Side-chain swaps in a minibinder against a bacterial Tyr recombinase domain-containing protein

The target was a bacterial Tyr recombinase domain-containing protein: MARYAVEHIWEGKKEYFLIRDHQSWQMVLLPSKYLTHLIRANRSPNTVGRRAKSIRFYLEYLNETELELSQVAEQEFQEQYEHYVGFLHWLKAGNHLNDKKEKLPSNKTCNAYLKDVFRFFCFLELEADMERLKVLYYDSFTTHDSIGVKRKLRFRSFNGYLKEEERNVRPAEHNEILELLKQCTNCRDQLLIMLLAETGYRIGEILGVDYTRDIDYERHTIRVFFRDDNENRARAKNAAYRKAKISDATFQFLLFYLSKYRELLQHQQMLFVNIEGETKGKALQVDAVYRMLERMEKKTGIHTTPHMLRRYFGNMRRDAGWPLEMISEAYGHKHTDTTIKYLNIVDDQLMEASDQYYAKHSVLYDVEKLL

The starting binder was: SSKEQEEAFEKMMKEILRLMKKMLEKYKKEKKESQRKLLKFQAEMAESELPRIPEDELSKEVKKLIKEVKKELKK

Here is the predicted structure of the unmutated complex.
């Protein structure tokens, strides 16, 4: 049974949020003061409501662990760290839920609740003279105000958050790929984007391609398999041998790339190398690709990752009528259930496929005659 | 190794030259003047952008193909 409840109070048209202790029937003072402060600082009711919920969950956790707010603030680093990691796992197990049939929260949702709790502790530090949490890592840097006086800005950071799912699981769109290719400043990045979009290979698989062994110049195919002798030490995940055929136009672009960078490439075997700077000629690394795509996002407003380009491949083949088994083979998946999850197939896609099936089979049973 | 790289660039050259010959065959068969000019220009640009590989790294086969393509381009 929950001990605490969030109460909604109206003063005119303005909504306030308070937390009530159902054992004592009194307001929980510090949380309620914080929530009132947020309303008076013109934070939206939706935001304040979400913070109220997060704090209520934390109060239930404190009740179960028999701790007070001040006791937590006084803990040493290791004990305090374990306390907040414990809160994340308590949430992940659904211990904050009233109905055991409710869906368990994602790691992202659990982390969001804890972030709200940390915001509450920042308020307590400043407005209630509470001891600063030791688990919050302070990053500071110096800036100057309009009159040149130095100021330190602080960032709060906690390193015990649960691992979150990737930010954006949607496939890249064709028009986004066209714009990225247009805005690239070199042909290496253009080729990289095209190969990710046309092969279904993972970024580590593409970066592990050996132009002396892995390209069939007559058939326009690129192969991947496990190899521990690659210079960039990128490896094909799952060690599955497979080949992809790319379009003739993209293969001609690959030939152009090889020709343009022959002098650089001829002293090593990786298809993709750094083309400038101190590491020129060394194997291109995965983190450099992510940095390139981040710079492209700043330039174009288009958010793209290697994973999104790989999803573009699968969705375009699915839309072209490829069976899931063929897409799974191209992806290097051992089981089609992995392909289903990777393509982000949802119930509405199943309903659409059902509608298409029944459109082709509109007279199945002559149901009107069964009456 | 250096031999593996040389073989890869040999295969690259063969495929580039095969594609250039295919363009020139299309040029010979193309009746529309604007398309003929485009095909000829594309083949000439491809020839001008051929990588400069030392002749001792190229097979006799590739050297012969280069000469054949250059001869066809002059027509």
């Amino acid at each position: 049974m929950a001990r605490y409840a969030v109460e909604h109070i109206w003063e005119g048209k303005k909504e306030y949020f308070l937390i009530r202790d159902h054992q004592s029937w009194q307001m929980v003072l510090l949380p309620s003061k914080y929530l009132t402060h947020l309303i008076r600082a013109n934070r939206s009711p939706n935001t304040v409501g979400r913070r109220a919920k997060s704090i209520r969950f934390y109060l239930e956790y404190l009740n179960e662990t028999e701790l007070e707010l001040s006791q937590v603030a006084e803990q040493e680093f290791q004990e305090q760290y374990e306390h907040y990691v414990g809160f994340l796992h308590w949430l992940k197990a659904g211990n904050h839920l009233n109905d055991k049939k409710e869906k368990l929260p994602s790691n992202k949702t659990c982390n969001a609740y804890l972030k709200d709790v940390f915001r509450f502790f920042c308020f307590l530090e400043l407005e209630a003279d509470m001891e600063r949490l030791k688990v919050l890592y302070y990053d500071s840097f110096t800036t100057h105000d309009s009159i040149g006086v130095k100021r330190k800005l602080r960032f709060r950071s906690f390193n015990g958050y649960l691992k979150e799912e990737e930010r954006n699981v949607r496939p890249a769109e064709h028009n986004e790929i066209l714009e990225l290719l247009k805005q690239c400043t070199n042909c290496r990045d253009q080729l990289l984007i095209m190969l990710l979009a046309e092969t279904g290979y993972r970024i580590g698989e593409i970066l592990g391609v050996d132009y002396t062994r892995d390209i069939d110049y007559e058939r326009h195919t690129i192969r991947v398999f496990f190899r521990d002798d690659n210079e960039n030490r990128a490896r094909a995940k799952n060690a599955a041998y497979r080949k992809a055929k790319i379009s003739d136009a993209t293969f001609q672009f690959l030939l152009f790339y090889l020709s343009k960078y022959r002098e650089l490439l001829q002293h090593q075997q990786m298809l993709f190398v750094n083309i400038e700077g101190e590491t020129k000629g060394k194997a291109l690394q995965v983190d450099a690709v992510y940095r390139m795509l981040e710079r492209m996002e700043k330039k174009t407003g288009i958010h793209t990752t290697p994973h999104m380009l790989r999803r573009y491949f699968g969705n375009m083949r699915r839309d072209a009528g490829w069976p899931l088994e063929m897409i799974s083979e191209a992806y290097g998946h051992k089981h089609t259930d992995t392909t289903i999850k990777y393509l982000n197939i949802v119930d509405d896609q199943l309903m659409e496929a059902s509608d298409q099936y029944y459109a082709k089979h509109s007279v199945l049973y002559d149901v009107e005659k069964l009456l | 190794s250096s031999k593996e790289q040389e073989e890869a660039f040999e295969k690259m050259m063969k495929e580039i030259l095969r594609l250039m010959k295919k363009m020139l065959e299309k040029y010979k068969k193309e009746k529309k003047e604007s398309q003929r000019k485009l095909l000829k220009f594309q083949a000439e640009m491809a020839e001008s952008e051929l990588p400069r590989i030392p002749e001792d790294e190229l097979s006799k086969e590739v050297k012969k193909l280069i000469k054949e393509v250059k001869k066809e381009l002059k027509k």

All structures and binding effects described here came from computation, not measurement.

Glutamate 15 to glutamine, proline 51 to glutamate and isoleucine 53 to valine on the binder: predicted binding fell far below the reference, initially the starting design. Binder Glu15 had hydrogen-bonded to target His220, while Pro51 and Ile53 had rested on target Ser259 and Arg262, respectively. The candidate could not be placed reliably, leaving the cause open.

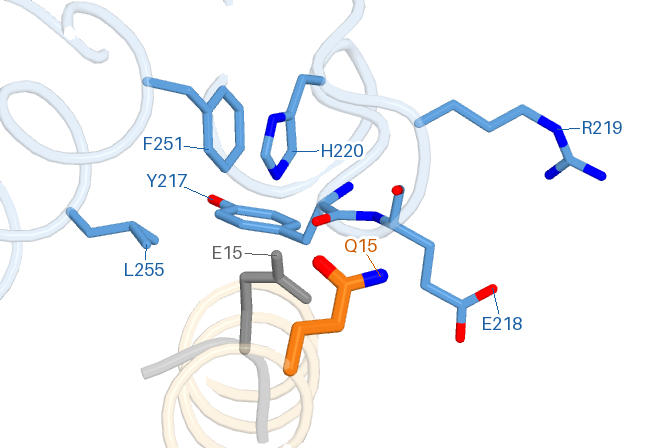
Glutamate 15 (gray) to glutamine (orange), overlaid on the earlier pose, with target residues including Tyr217, His220 and Leu255 in blue. The close-ups each come from a single predicted structure, whose polar contacts are dashed; some don't hold up in repeat predictions, and the text doesn't count them.

What glutamate 4 to lysine, methionine 45 to isoleucine and arginine 52 to lysine did to predicted binding was improve it. On the binder's second helix, Ile45 met target Phe256, where methionine had made no lasting contact. Binder Phe41 joined it, and Gln42 hydrogen-bonded to target Gln252. Binder Lys4 still touched target Thr212, while Lys52 lay against the like-charged target Arg262, which lost its salt bridge to binder Glu57. Better nonpolar packing plausibly outweighed that cost. All three swaps entered the new reference.

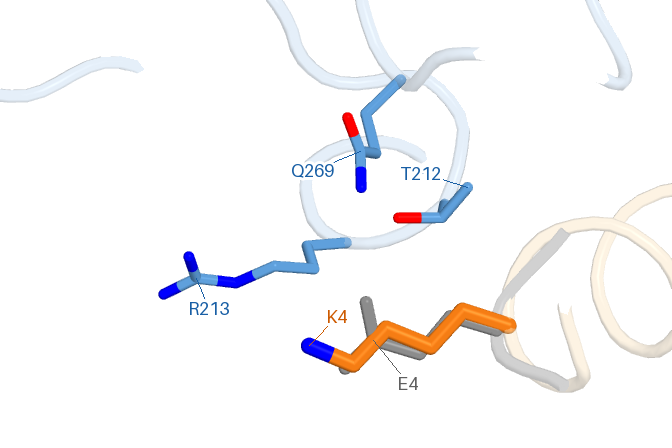
Glutamate 4 to lysine, with target Thr212, Arg213 and Gln269.

What was modeled next was glutamate 15 to proline, leucine 19 to phenylalanine and phenylalanine 41 to isoleucine, which appeared to impair binding severely. The old side chains had touched target His220, Gln252 and Phe256, respectively, and no trustworthy complex emerged without them. Proline may also have disrupted the binder's first helix.

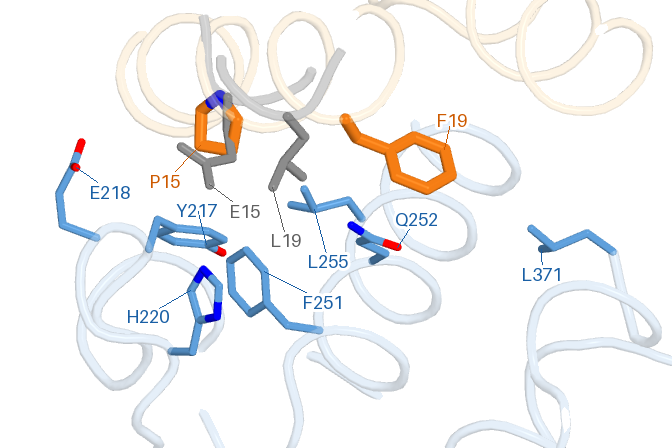
Glutamate 15 to proline and leucine 19 to phenylalanine, with target His220, Gln252 and Leu255.

Phenylalanine 9 to valine, isoleucine 16 to tryptophan and lysine 52 to glutamate: computed binding was far down against the reference. Binder Phe9 had nestled among target Tyr211, Leu258, Arg262 and Gln266, and Ile16 against target Leu255. The new arrangement was uncertain, but shrinking one side chain and enlarging the other could have spoiled the fit, whatever glutamate offered near target Arg262.

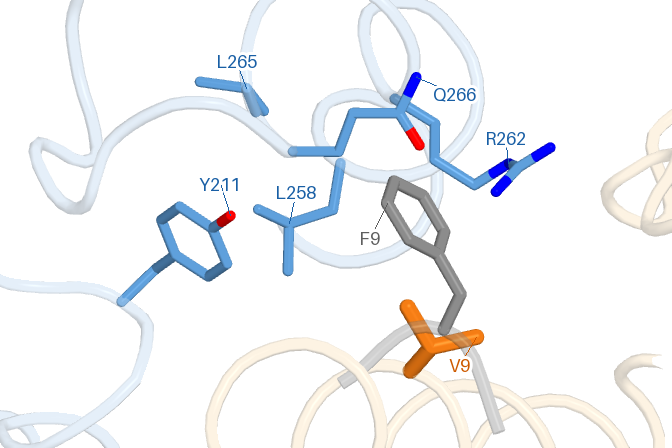
Phenylalanine 9 to valine, with target Tyr211, Leu258 and Arg262.

What serine 1 to glycine, proline 51 to aspartate and lysine 52 to arginine did to expected binding was reduce it sharply. Binder Gly1 only grazed target Gln266, and neither Asp51 nor Arg52 held the target. Binder Glu57 regained its salt bridge, but Phe41 and Ile45 left target Phe256, and Gln42 lost its hydrogen bond. This suggested that the second helix's packing mattered more than that bridge.

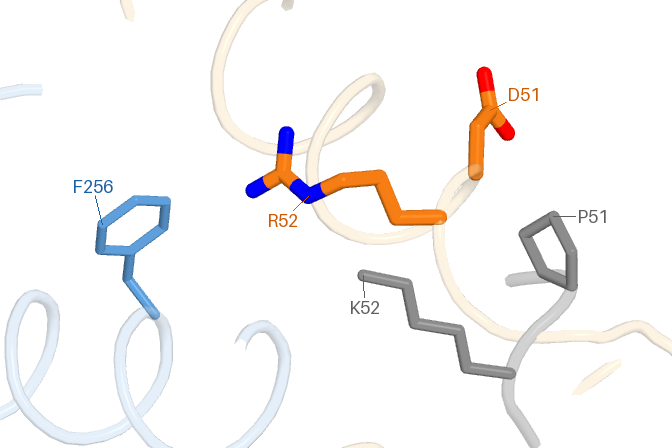
Lysine 52 to arginine and proline 51 to aspartate, with target Phe256 and the old binder overlaid on the new pose.

Modeled together, lysine 11 to phenylalanine, isoleucine 16 to methionine and isoleucine 53 to leucine appeared to leave binding unaffected. Binder positions 11 and 16 kept their respective target partners, Tyr217 and Leu255, while loop position 53 remained peripheral. These sites seemed to accept other nonpolar surfaces, and the reference stood.

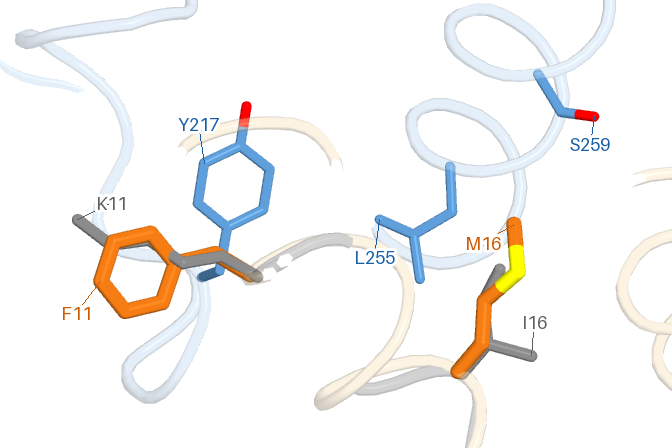
Isoleucine 16 to methionine and lysine 11 to phenylalanine, with target Tyr217, Leu255 and Ser259.

Phenylalanine 9 to isoleucine, glutamate 15 to aspartate and leucine 38 to methionine: predicted binding dropped steeply, with no dependable placement. Binder Leu38 had leaned on target Gln252. Isoleucine may have filled the ring's space poorly, or the shorter aspartate may have failed to reach target His220.

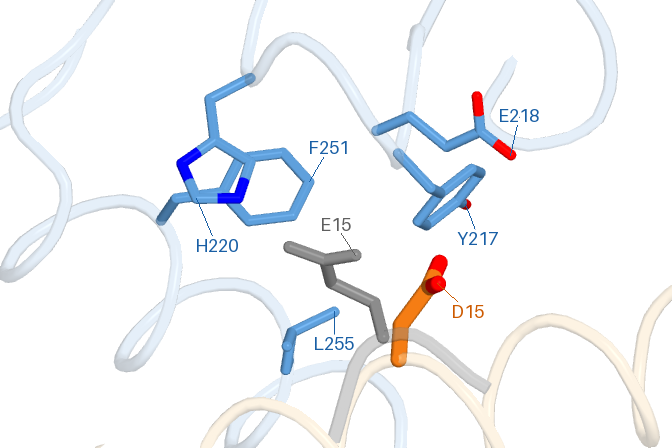
Glutamate 15 to aspartate, overlaid on the earlier pose, with target Tyr217, His220 and Leu255.

What lysine 4 to tyrosine, glutamine 5 to alanine and isoleucine 53 to glutamate did to computed binding was essentially nothing. Binder Tyr4 stayed on target Thr212, and Glu53 found no stable partner. Binder Ala5 kept only target Gln266, giving up glutamine's other packing and its hydrogen bond to the target Gln268 backbone. Binder Lys52 also left target Arg262, perhaps offsetting those losses by easing repulsion.

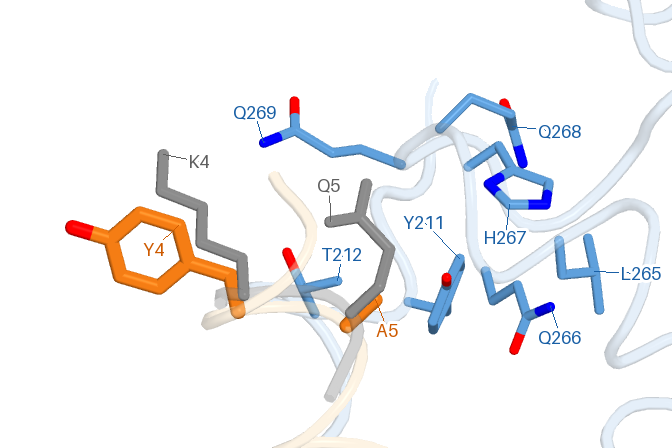
Glutamine 5 to alanine and lysine 4 to tyrosine, with target Thr212, Gln266 and Gln268.

The next candidate modeled glutamine 5 to phenylalanine, leucine 38 to threonine and glutamate 55 to lysine, and it appeared to enhance binding. Binder Phe5 traded the backbone hydrogen bond for packing against target Tyr211, Arg262, Leu265 and Gln266. Binder Thr38 drew back from target Gln252 as Phe41 reached it, and loop position 55 remained unengaged. Burial of the new ring was a plausible, though unisolated, cause. This candidate became the reference.

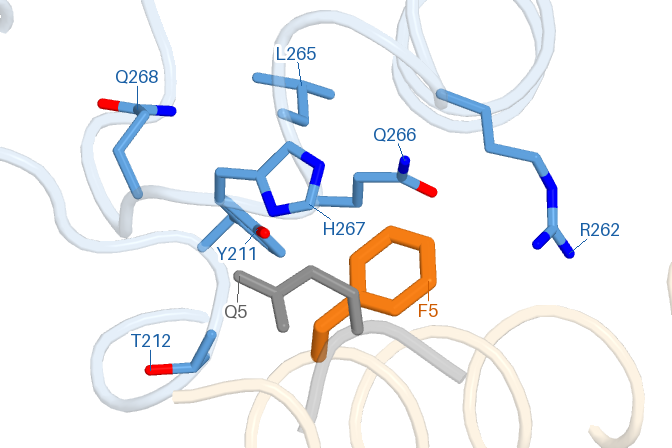
Glutamine 5 to phenylalanine, with target Tyr211, Arg262, Leu265 and Gln266.

Phenylalanine 5 to glutamine, glutamine 42 to phenylalanine and isoleucine 45 to phenylalanine: predicted binding was flat against the reference, which was kept. Binder Gln5 hydrogen-bonded to the target backbone again. Binder Phe42 exchanged target Gln252 for Leu255 and Phe256, while Phe45 shifted to target Ser259 and Arg262. These contacts may have compensated for the lost ring at position 5.

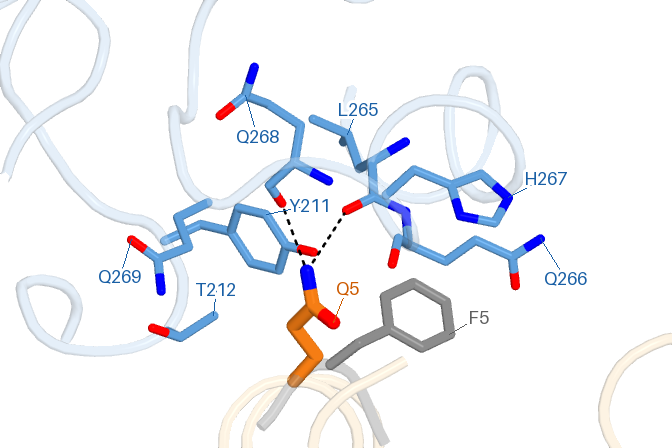
Phenylalanine 5 to glutamine, with target Tyr211, Gln266 and Gln268.

What arginine 18 to leucine, leucine 19 to asparagine and glutamate 49 to tryptophan did to modeled binding was reduce it greatly, leaving no convincing complex. Binder Arg18 and Leu19 had only brushed the target, whereas Glu49 had made a hydrogen bond to target Ser259 and a salt bridge to target Arg262. Losing that carboxylate seemed the likeliest explanation.

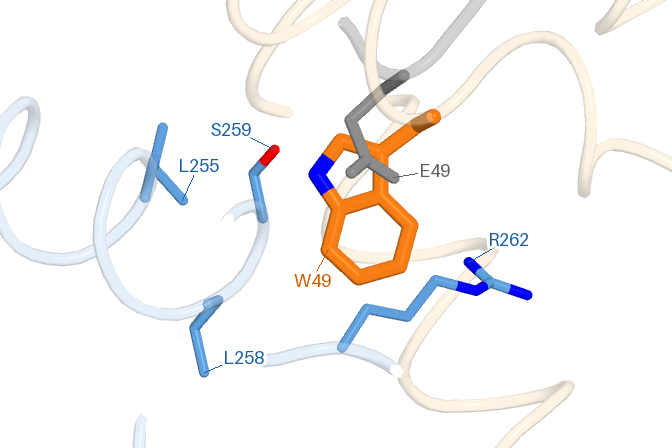
Glutamate 49 to tryptophan, with target Ser259 and Arg262.

When alanine 8 to serine, methionine 12 to lysine and glutamate 49 to valine were modeled, binding appeared badly impaired. Binder Ala8 had sat against target Tyr211 and Thr212, and Met12 against target Tyr217, Leu255 and Leu258. The candidate's position was unresolved, but burying a charge there and removing the salt bridge could each have hurt.

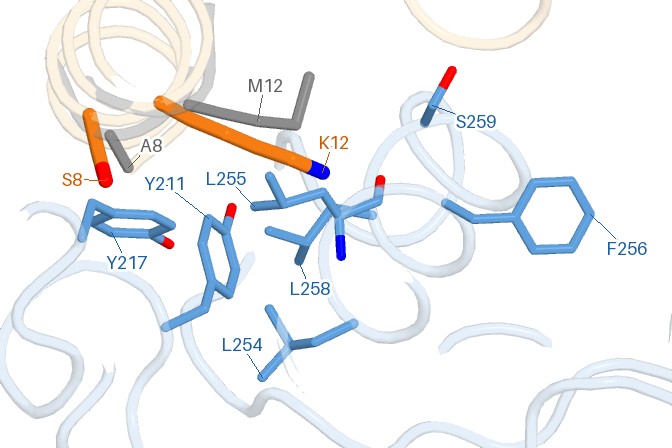
Methionine 12 to lysine and alanine 8 to serine, overlaid on the earlier pose, with target Tyr211, Tyr217, Leu255 and Leu258.

Methionine 12 to asparagine, threonine 38 to asparagine and glutamine 42 to histidine: expected binding was far down. Binder Asn12 retained target Leu255 but lost Tyr217 and Leu258, consistent with a side chain too short and polar for that patch. Binder Asn38 remained marginal, His42 touched target Gln252 without the former hydrogen bond, and Glu49 lost its bond to target Ser259.

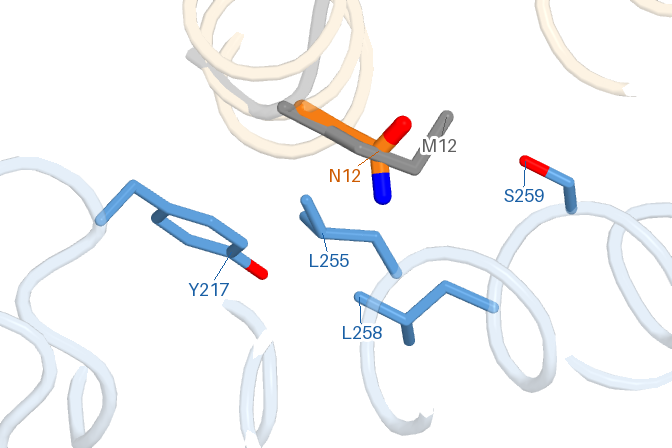
Methionine 12 to asparagine, with target Tyr217, Leu255 and Leu258.

What methionine 12 to glutamate, glutamate 15 to tryptophan and isoleucine 53 to valine did to predicted binding was weaken it drastically. No reliable geometry resulted. Binder Ile53 had scarcely reached target Arg262, so suspicion fell on the charge at methionine's nonpolar site and the removal of the carboxylate facing target His220.

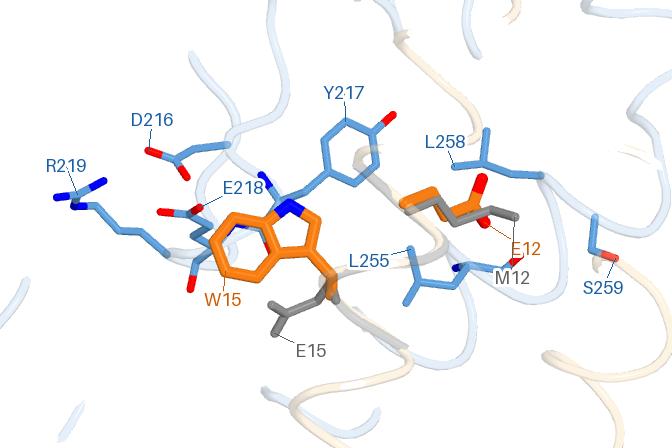
Glutamate 15 to tryptophan and methionine 12 to glutamate, overlaid on the earlier pose, with target Tyr217, Leu255 and Leu258.

What was modeled in this case was phenylalanine 5 to histidine, lysine 37 to asparagine and phenylalanine 41 to glutamine, and binding appeared much worse. Binder His5 hydrogen-bonded to the target backbone but lost target Arg262 and Leu265. Binder Gln41 abandoned target Gln252, Phe253 and Phe256, neighboring Gln42 also let go, and position 37 stayed unengaged. Losing either phenylalanine could have contributed.

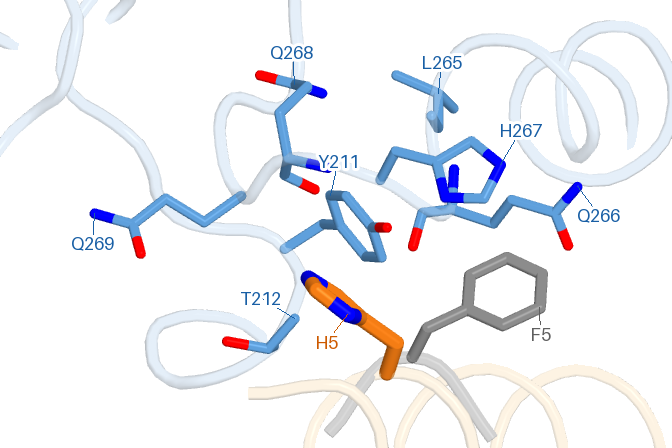
Phenylalanine 5 to histidine, with target Tyr211, Leu265, Gln266 and Gln268.

The best design, predicted to bind far better than the start, carried Lys4, Phe5, Thr38, Ile45, Lys52 and Lys55: SSKKFEEAFEKMMKEILRLMKKMLEKYKKEKKESQRKTLKFQAEIAESELPKIPKDELSKEVKKLIKEVKKELKK

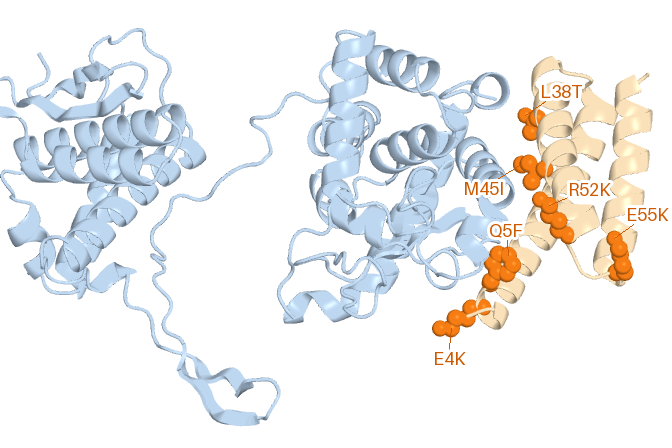
The final complex, with the target pale blue, the binder pale orange and side chains changed from the start as orange spheres.

The predictions favored a nonpolar face spanning two binder helices. On the first, Phe5, Phe9 and small Ala8 gathered around target Tyr211, while Met12 covered target Tyr217, Leu255 and Leu258, helped at Leu255 by binder Ile16. On the second, aromatic Phe41 and branched Ile45 covered target Phe256. Polar contacts flanked this face, pairing binder Glu15 with target His220, binder Gln42 with target Gln252, and binder Glu49 with target Ser259 and Arg262.

Binder positions 4, 5, 11, 16, 42, 45 and 53 tolerated some alternatives. The predictions disfavored candidates with a polar or charged residue at 12, no ring at 9 or 41, or a replacement for Glu15 or Glu49. Because every swap came with others, these preferences remained inferences.